# Mutating an antibody Fv against a response regulatory domain-containing protein

The target was a response regulatory domain-containing protein: MPNKSLRILIADSDNDQALKIERALNQAGYFRVAPLRGNDALKGLRDAKAGVFDLLLISQKMAGGAGVDPAHYHRENAQFCHIRIYQDADALIAHLVAIMKNIDPPERI

The starting Fv (each chain numbered sequentially, with H: for heavy, L: for light and no prefix for the target): VH: QITLKESGPTLVKPTQTLTLTCTVSGFSLTDYRVNWIRQPPGKALEWLGVIFRDDYKLYNAAFMSRLTITKDNSKNQVVLTMNNMDPVDTATYYCARSSADVFNLALEYWGQGTLVTVSS VL: DIQMTQSPSSLSASVGDRVTITCKASQDINYDLAWYQQKPGKAPKLLIYDASTRHTGVPDRFSGSGYGTDFTFTISSLQPEDIATYFCQQIFDFPLTFGQGTKLEIK

Predicted starting complex, target first:
Amino acid sequence: MPNKSLRILIADSDNDQALKIERALNQAGYFRVAPLRGNDALKGLRDAKAGVFDLLLISQKMAGGAGVDPAHYHRENAQFCHIRIYQDADALIAHLVAIMKNIDPPERI
Amino acid sequence: QITLKESGPTLVKPTQTLTLTCTVSGFSLTDYRVNWIRQPPGKALEWLGVIFRDDYKLYNAAFMSRLTITKDNSKNQVVLTMNNMDPVDTATYYCARSSADVFNLALEYWGQGTLVTVSS
Amino acid sequence: DIQMTQSPSSLSASVGDRVTITCKASQDINYDLAWYQQKPGKAPKLLIYDASTRHTGVPDRFSGSGYGTDFTFTISSLQPEDIATYFCQQIFDFPLTFGQGTKLEIK
Repeated sequence: MPNKSLRILIADSDNDQALKIERALNQAGYFRVAPLRGNDALKGLRDAKAGVFDLLLISQKMAGGAGVDPAHYHRENAQFCHIRIYQDADALIAHLVAIMKNIDPPERI
Repeated sequence: QITLKESGPTLVKPTQTLTLTCTVSGFSLTDYRVNWIRQPPGKALEWLGVIFRDDYKLYNAAFMSRLTITKDNSKNQVVLTMNNMDPVDTATYYCARSSADVFNLALEYWGQGTLVTVSS
Repeated sequence: DIQMTQSPSSLSASVGDRVTITCKASQDINYDLAWYQQKPGKAPKLLIYDASTRHTGVPDRFSGSGYGTDFTFTISSLQPEDIATYFCQQIFDFPLTFGQGTKLEIK
């Protein structure tokens, strides 16, 4: 069962891409999903305590373009427990089940 | 000023289909979730369903076989359709907007409600 | 579904009294609880969310507390305009569910 308390942020300057991802998360049972409207909103979160947000899904463009090192990006953004950088919404959605199983693993019975 | 207003028939015969329209002002349906709630006379509130800003829908399992929620973002309208009405469905029907903070599922703004009576 | 049980079902109090209403959830809902006021013939009005956070414009005499399954709503000094029915609602998971309400009357 999805952990419905997970706090998920989507950083994408393309609103249509962000809505696609939000809908896919809603269909998977994650409802605490918020878009970030731009770089200023993302910058405003840099002072948040580490681990306040569970997952950041960020477009490659907003993360700094092609060639951004994900591990370095995460070290600079410790307020997020998990970060996934994606090229486009369709590519992210194709792997969303695997991504969410890693972050929110099912309980073993 | 944020407003929601329910409109539609106030009297429906058993077995008929109820259609209610929630007209919103002061916010965009592309940014907020809208819920439908009802309250039978003298009884507790019952949550019926929600339509998300991305058109995703959730319904209360007790009603989902006969309940449809749709919206038209350009007309600022959310529409509730409930089939096969019965006298037990007599209630005041409300639409309500969720919080801007999607981490908060509370119902921040409510319409005034419309009483729907189901009788012969 | 998460069931919400309120007590008492009704309550009479005098102006100036401290009024306390409780709400119990059938499972752990963390802080995800809201309180509403519904005056006769009117729609509910959100007073408190996340168990203890007052919604904008809500007077200081209204407060809430609790975590997990047991929640309390308090009016510190009852005013005549506070005659209403008060509802709790869990805001943890869909379907959103409400308590049966507490009808508050002035003696």

All structures and binding outcomes here were estimated by computation, and none was measured.

## The light chain near Lys4 and Arg32

Round 1 made H:L105I + L:D32Y, and the predicted interaction with the target was strengthened. L:Asp32 had formed a salt bridge with Arg32, whereas the tyrosine lay against both Arg32 and Ser5. H:Leu105 had only grazed Arg32, and the isoleucine settled against it. Elsewhere, L:Phe92 gained contact with Lys4 and H:Tyr56 lost contact with Phe31. Arginine offers a long stem and a flat head as well as a charge, so enclosing it may have outweighed the lost ion pair. Neither mutation could be credited alone, and the pair became the reference, the design on which further mutations were made.

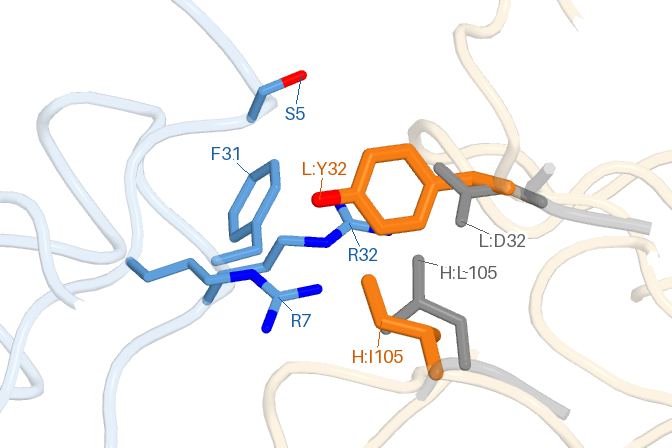
L:D32Y + H:L105I, with old side chains in gray, new ones in orange, and target Ser5, Arg7, Phe31 and Arg32 in blue. Each close-up shows one of several predicted models, with close polar atoms joined by dashes; the discussion ignores those that don't recur across predictions.

In round 2, the binder carrying L:D93S was computed to bind far less favorably than the reference. L:Asp93 had rested against Lys4 and paired with its charge, and with serine there the complex could not be modelled reliably. Serine is polar but uncharged, which made the missing salt bridge a likely cause. The aspartate stayed.

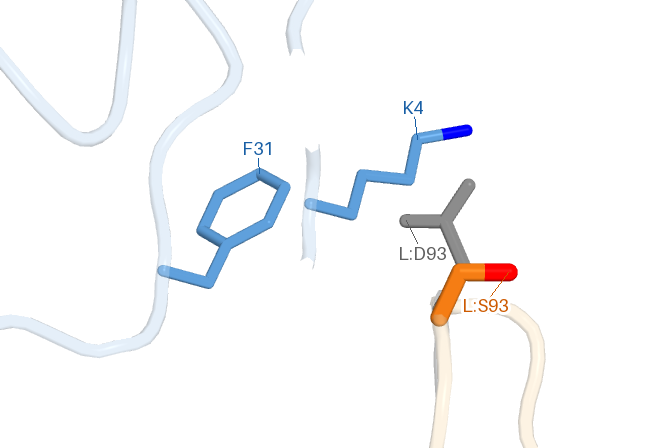
L:D93S beside target Lys4 and Phe31.

## CDR-H2 and the light-chain loops

Round 3 tried H:D55T + L:Y32I, which was strongly detrimental to predicted binding and was dropped. H:Thr55 only brushed Arg23, as the aspartate had, and L:Ile32 kept the tyrosine's contacts with Ser5 and Arg32. H:Arg53 lost its packing against Glu22. H:Asp54 escaped the like charge of Glu22 and exchanged its hydrogen bond to the Arg23 backbone for a salt bridge with that residue, while L:Asp50 paired with Arg7. These mixed shifts did not explain so large a loss or show which mutation caused it.

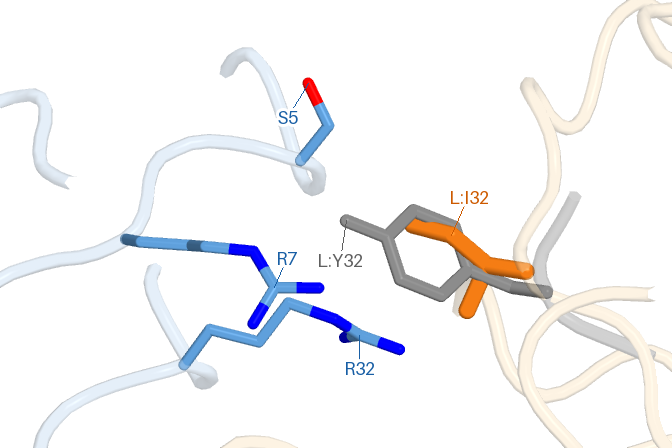
L:Y32I with target Ser5, Arg7 and Arg32.

With H:Y56P in round 4, the modelled interaction was greatly weakened, so the reference stood. H:Tyr56 had lain against Asn26 and Gln27 on a target helix, but the variant had no dependable placement. Proline removes the broad aromatic surface and restricts the backbone, and either effect could have unsettled CDR-H2.

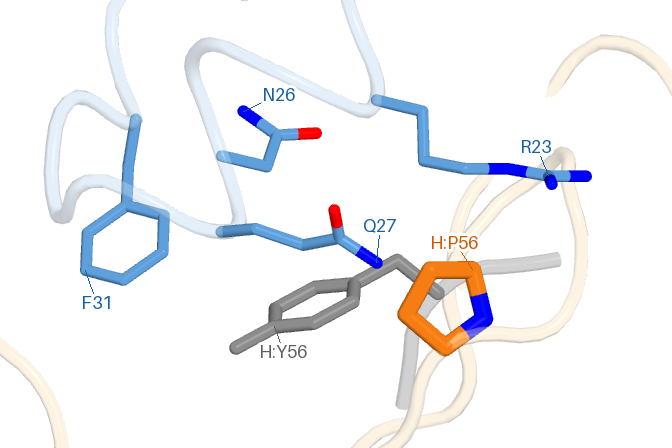
H:Y56P with target Arg23, Asn26, Gln27 and Phe31.

Round 5 introduced L:D93F, and computationally this binder compared very unfavorably with the reference. No trustworthy binding geometry emerged, and the mutation was discarded. A large hydrophobic ring had replaced L:Asp93 no better than a small polar group, supporting the idea that Lys4 needed a negative partner.

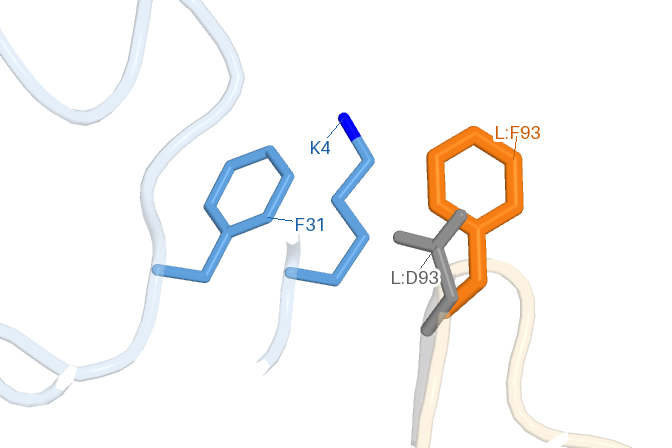
L:D93F beside target Lys4 and Phe31.

Round 6 combined H:Y56L + L:D93Y, a pair predicted to be highly detrimental to binding. It removed both the ring against Asn26 and Gln27 and the charge facing Lys4, and the binder's position became uncertain. Given the earlier results at L:Asp93, that loss might have sufficed, so little could be inferred about H:Leu56. Neither mutation was kept.

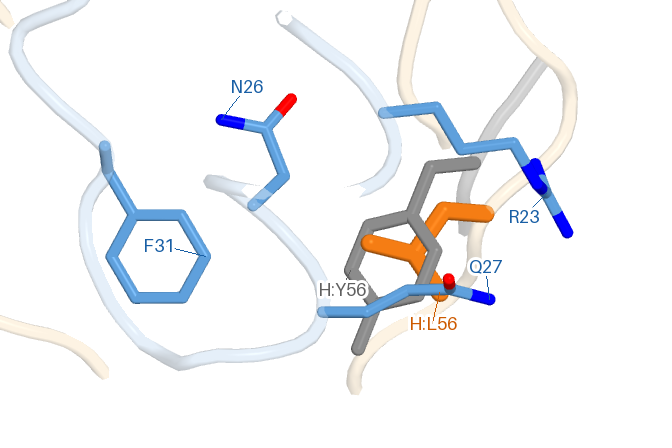
H:Y56L with target Arg23, Asn26, Gln27 and Phe31.

In the H:F52Y variant of round 7, the predicted interaction was sharply weakened. H:Phe52 had sat against Asn26 and Phe31, and adding just a hydroxyl left no reliable model of the complex. Perhaps the hydroxyl lacked room, or would have been buried without a hydrogen-bond partner. Phenylalanine was retained.

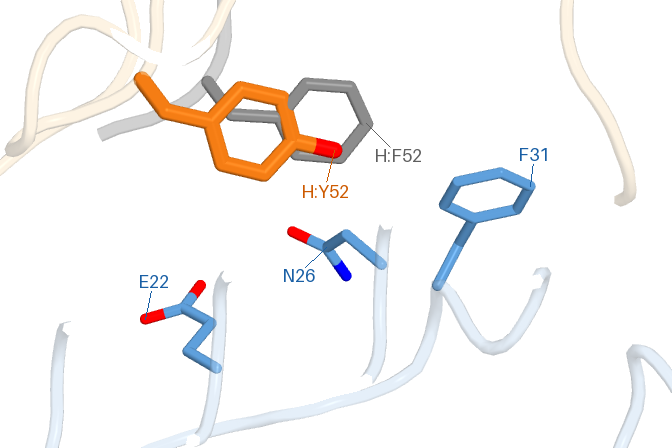
H:F52Y with target Glu22, Asn26 and Phe31.

In round 8, the binder carrying L:Y32L was computed to bind comparably to the reference. Leucine preserved the packing against Ser5 and Arg32 and also reached Lys4. H:Tyr56 picked up Arg23 and H:Ile105 picked up Phe31, while H:Arg53 lost Pro35 and H:Asp54 shifted as in round 3. An aromatic ring therefore seemed dispensable here, and the loss in round 3 may have come from isoleucine's branching near the backbone, from H:D55T, or from both. With no clear gain, L:Tyr32 stayed.

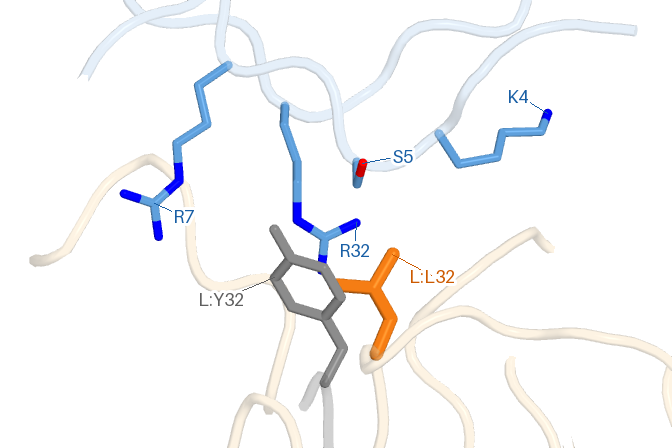
L:Y32L with target Lys4, Ser5, Arg7 and Arg32.

## The heavy chain around the Glu22 helix

Round 9 made H:F52A, which was severely detrimental to modelled binding and was set aside. The Fv could no longer be placed with confidence. Alanine's methyl group probably left a gap where the ring had met Asn26 and Phe31, suggesting that this site was sensitive to lost bulk as well as to an added hydroxyl.

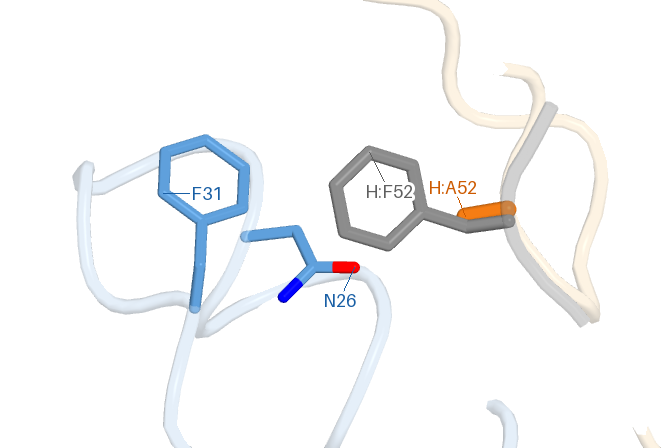
H:F52A beside target Asn26 and Phe31.

With H:D54S in round 10, the predicted interaction was strengthened. H:Asp54 had held its negative charge close to that of Glu22. Serine removed this pairing, kept the packing and its own backbone hydrogen bond with Arg23, and added a hydrogen bond to Asn26. The backbone of H:Asp55 also bonded to Arg23. Relief of repulsion and the new bonds plausibly outweighed what was lost, namely the aspartate's bond to the Arg23 backbone and that of H:Arg33 to the Phe31 backbone. This variant became the reference.

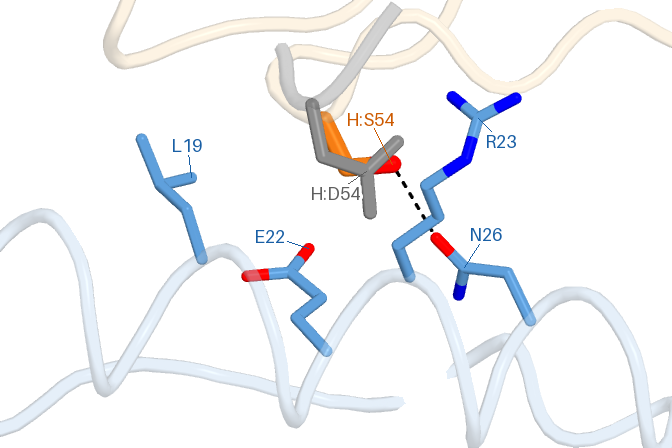
H:D54S with target Leu19, Glu22, Arg23 and Asn26.

Round 11 tested H:T30S, and computationally the binder performed about as well as the reference. Neither side chain made a lasting contact with the target, so removing a methyl group from this part of CDR-H1 presumably mattered little. The threonine remained.

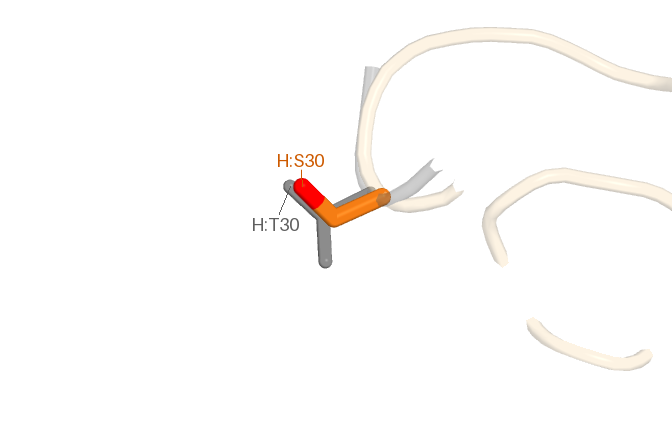
H:T30S, with no target residue near enough to be drawn.

Round 12 brought H:S54H + L:T53K, which was detrimental to predicted binding. Histidine retained serine's hydrogen bonds and packed more widely, across Glu22, Arg23 and Asn26, and H:Arg33 regained its bond to Phe31. However, H:Arg53 lost its packing against Glu22 and a hydrogen bond to the Val33 backbone, and H:Asp55 lost its bond to Arg23. The larger ring may have displaced its neighbors. Neither L:Thr53 nor L:Lys53 engaged the target steadily, though an effect of the added charge could not be excluded. The reference was unchanged.

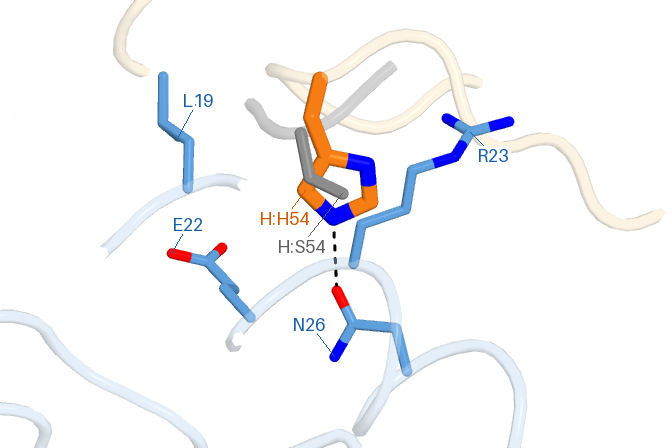
H:S54H with target Leu19, Glu22, Arg23 and Asn26.

In the H:F52I variant of round 13, the computed interaction was weakened. Isoleucine touched Phe31, as phenylalanine did in this reference, and the bond from H:Arg33 to the Phe31 backbone returned, so the contacts alone did not explain the decline. A branched side chain may have matched Phe31 less closely than a flat ring. The penalty was milder than those seen earlier with tyrosine and alanine, but H:Phe52 stayed.

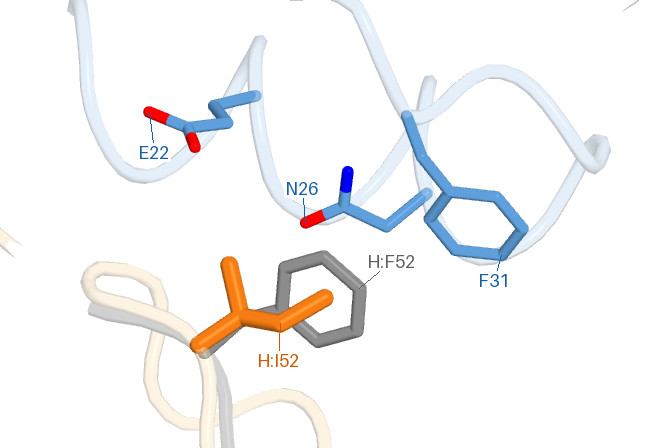
H:F52I with target Glu22, Asn26 and Phe31.

## CDR-L3 and CDR-H2

In round 14, the binder carrying L:F92Y was predicted to bind more favorably than the reference. Like phenylalanine, tyrosine lay against Lys4 and bonded through its backbone to Arg32, but it also formed a hydrogen bond to the Lys4 backbone. The added hydroxyl apparently found a partner without disturbing the ring's fit, in contrast to the same substitution at H:Phe52. L:Tyr92 joined the reference.

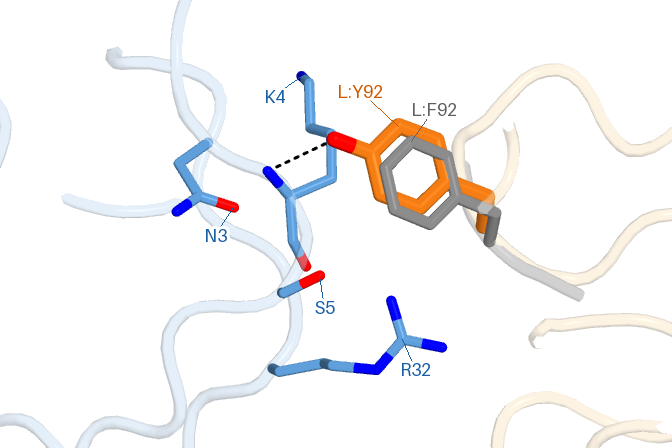
L:F92Y with target Asn3, Lys4, Ser5 and Arg32.

Round 15 made H:S54N + L:Y92F, which was detrimental to computed binding and was not adopted. Restoring L:Phe92 removed the bond to the Lys4 backbone. H:Asn54 hydrogen-bonded to Glu22, where serine had packed, and kept the contacts with Arg23 and Asn26. The bonds from H:Arg53 to Val33 and H:Asp55 to Arg23 disappeared, while H:Arg33 bonded to Phe31 and L:Tyr31 to Arg7. Round 14 implied that the reversal contributed to the loss, leaving asparagine's own effect uncertain.

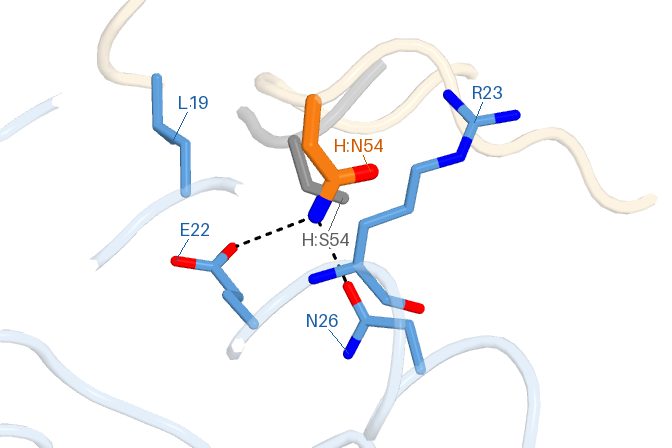
H:S54N with target Leu19, Glu22, Arg23 and Asn26.

## The whole interface

The best design carried H:D54S + H:L105I + L:D32Y + L:F92Y. Its interface was modelled with confidence, and its predicted binding was far better than that of the starting Fv.

Its sequence: VH: QITLKESGPTLVKPTQTLTLTCTVSGFSLTDYRVNWIRQPPGKALEWLGVIFRSDYKLYNAAFMSRLTITKDNSKNQVVLTMNNMDPVDTATYYCARSSADVFNIALEYWGQGTLVTVSS VL: DIQMTQSPSSLSASVGDRVTITCKASQDINYYLAWYQQKPGKAPKLLIYDASTRHTGVPDRFSGSGYGTDFTFTISSLQPEDIATYFCQQIYDFPLTFGQGTKLEIK

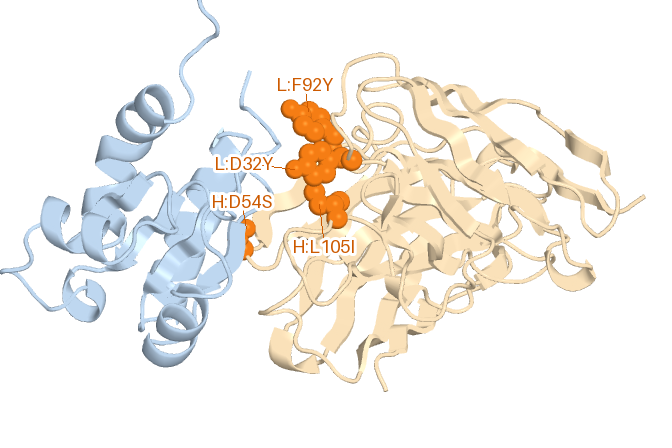
The final complex, with the target in pale blue, the binder in pale orange and side chains that differ from the start as orange spheres.

Around Lys4, the predictions favored the negative charge of L:Asp93 and a ring able to hydrogen-bond to the target backbone, as L:Tyr92 did. Around Arg32, they favored packing from H:Ile105 together with L:Tyr32, where leucine served about equally. Along the helix and at Phe31, they favored the plain aromatic ring of H:Phe52, the broad surface of H:Tyr56 and a small, uncharged H:Ser54 near Glu22.

H:Phe103, spread across Arg7, Leu9, Arg32, Val33, Ala34 and Phe53, also looked central, as did the salt bridges from H:Asp31 to Arg37 and H:Arg53 to Glu22, although no mutation tested them. The predictions argued against removing the charge of L:Asp93, replacing H:Phe52 or putting proline in place of H:Tyr56. They also disfavored aspartate in place of H:Ser54 and, less certainly, a bulkier side chain there.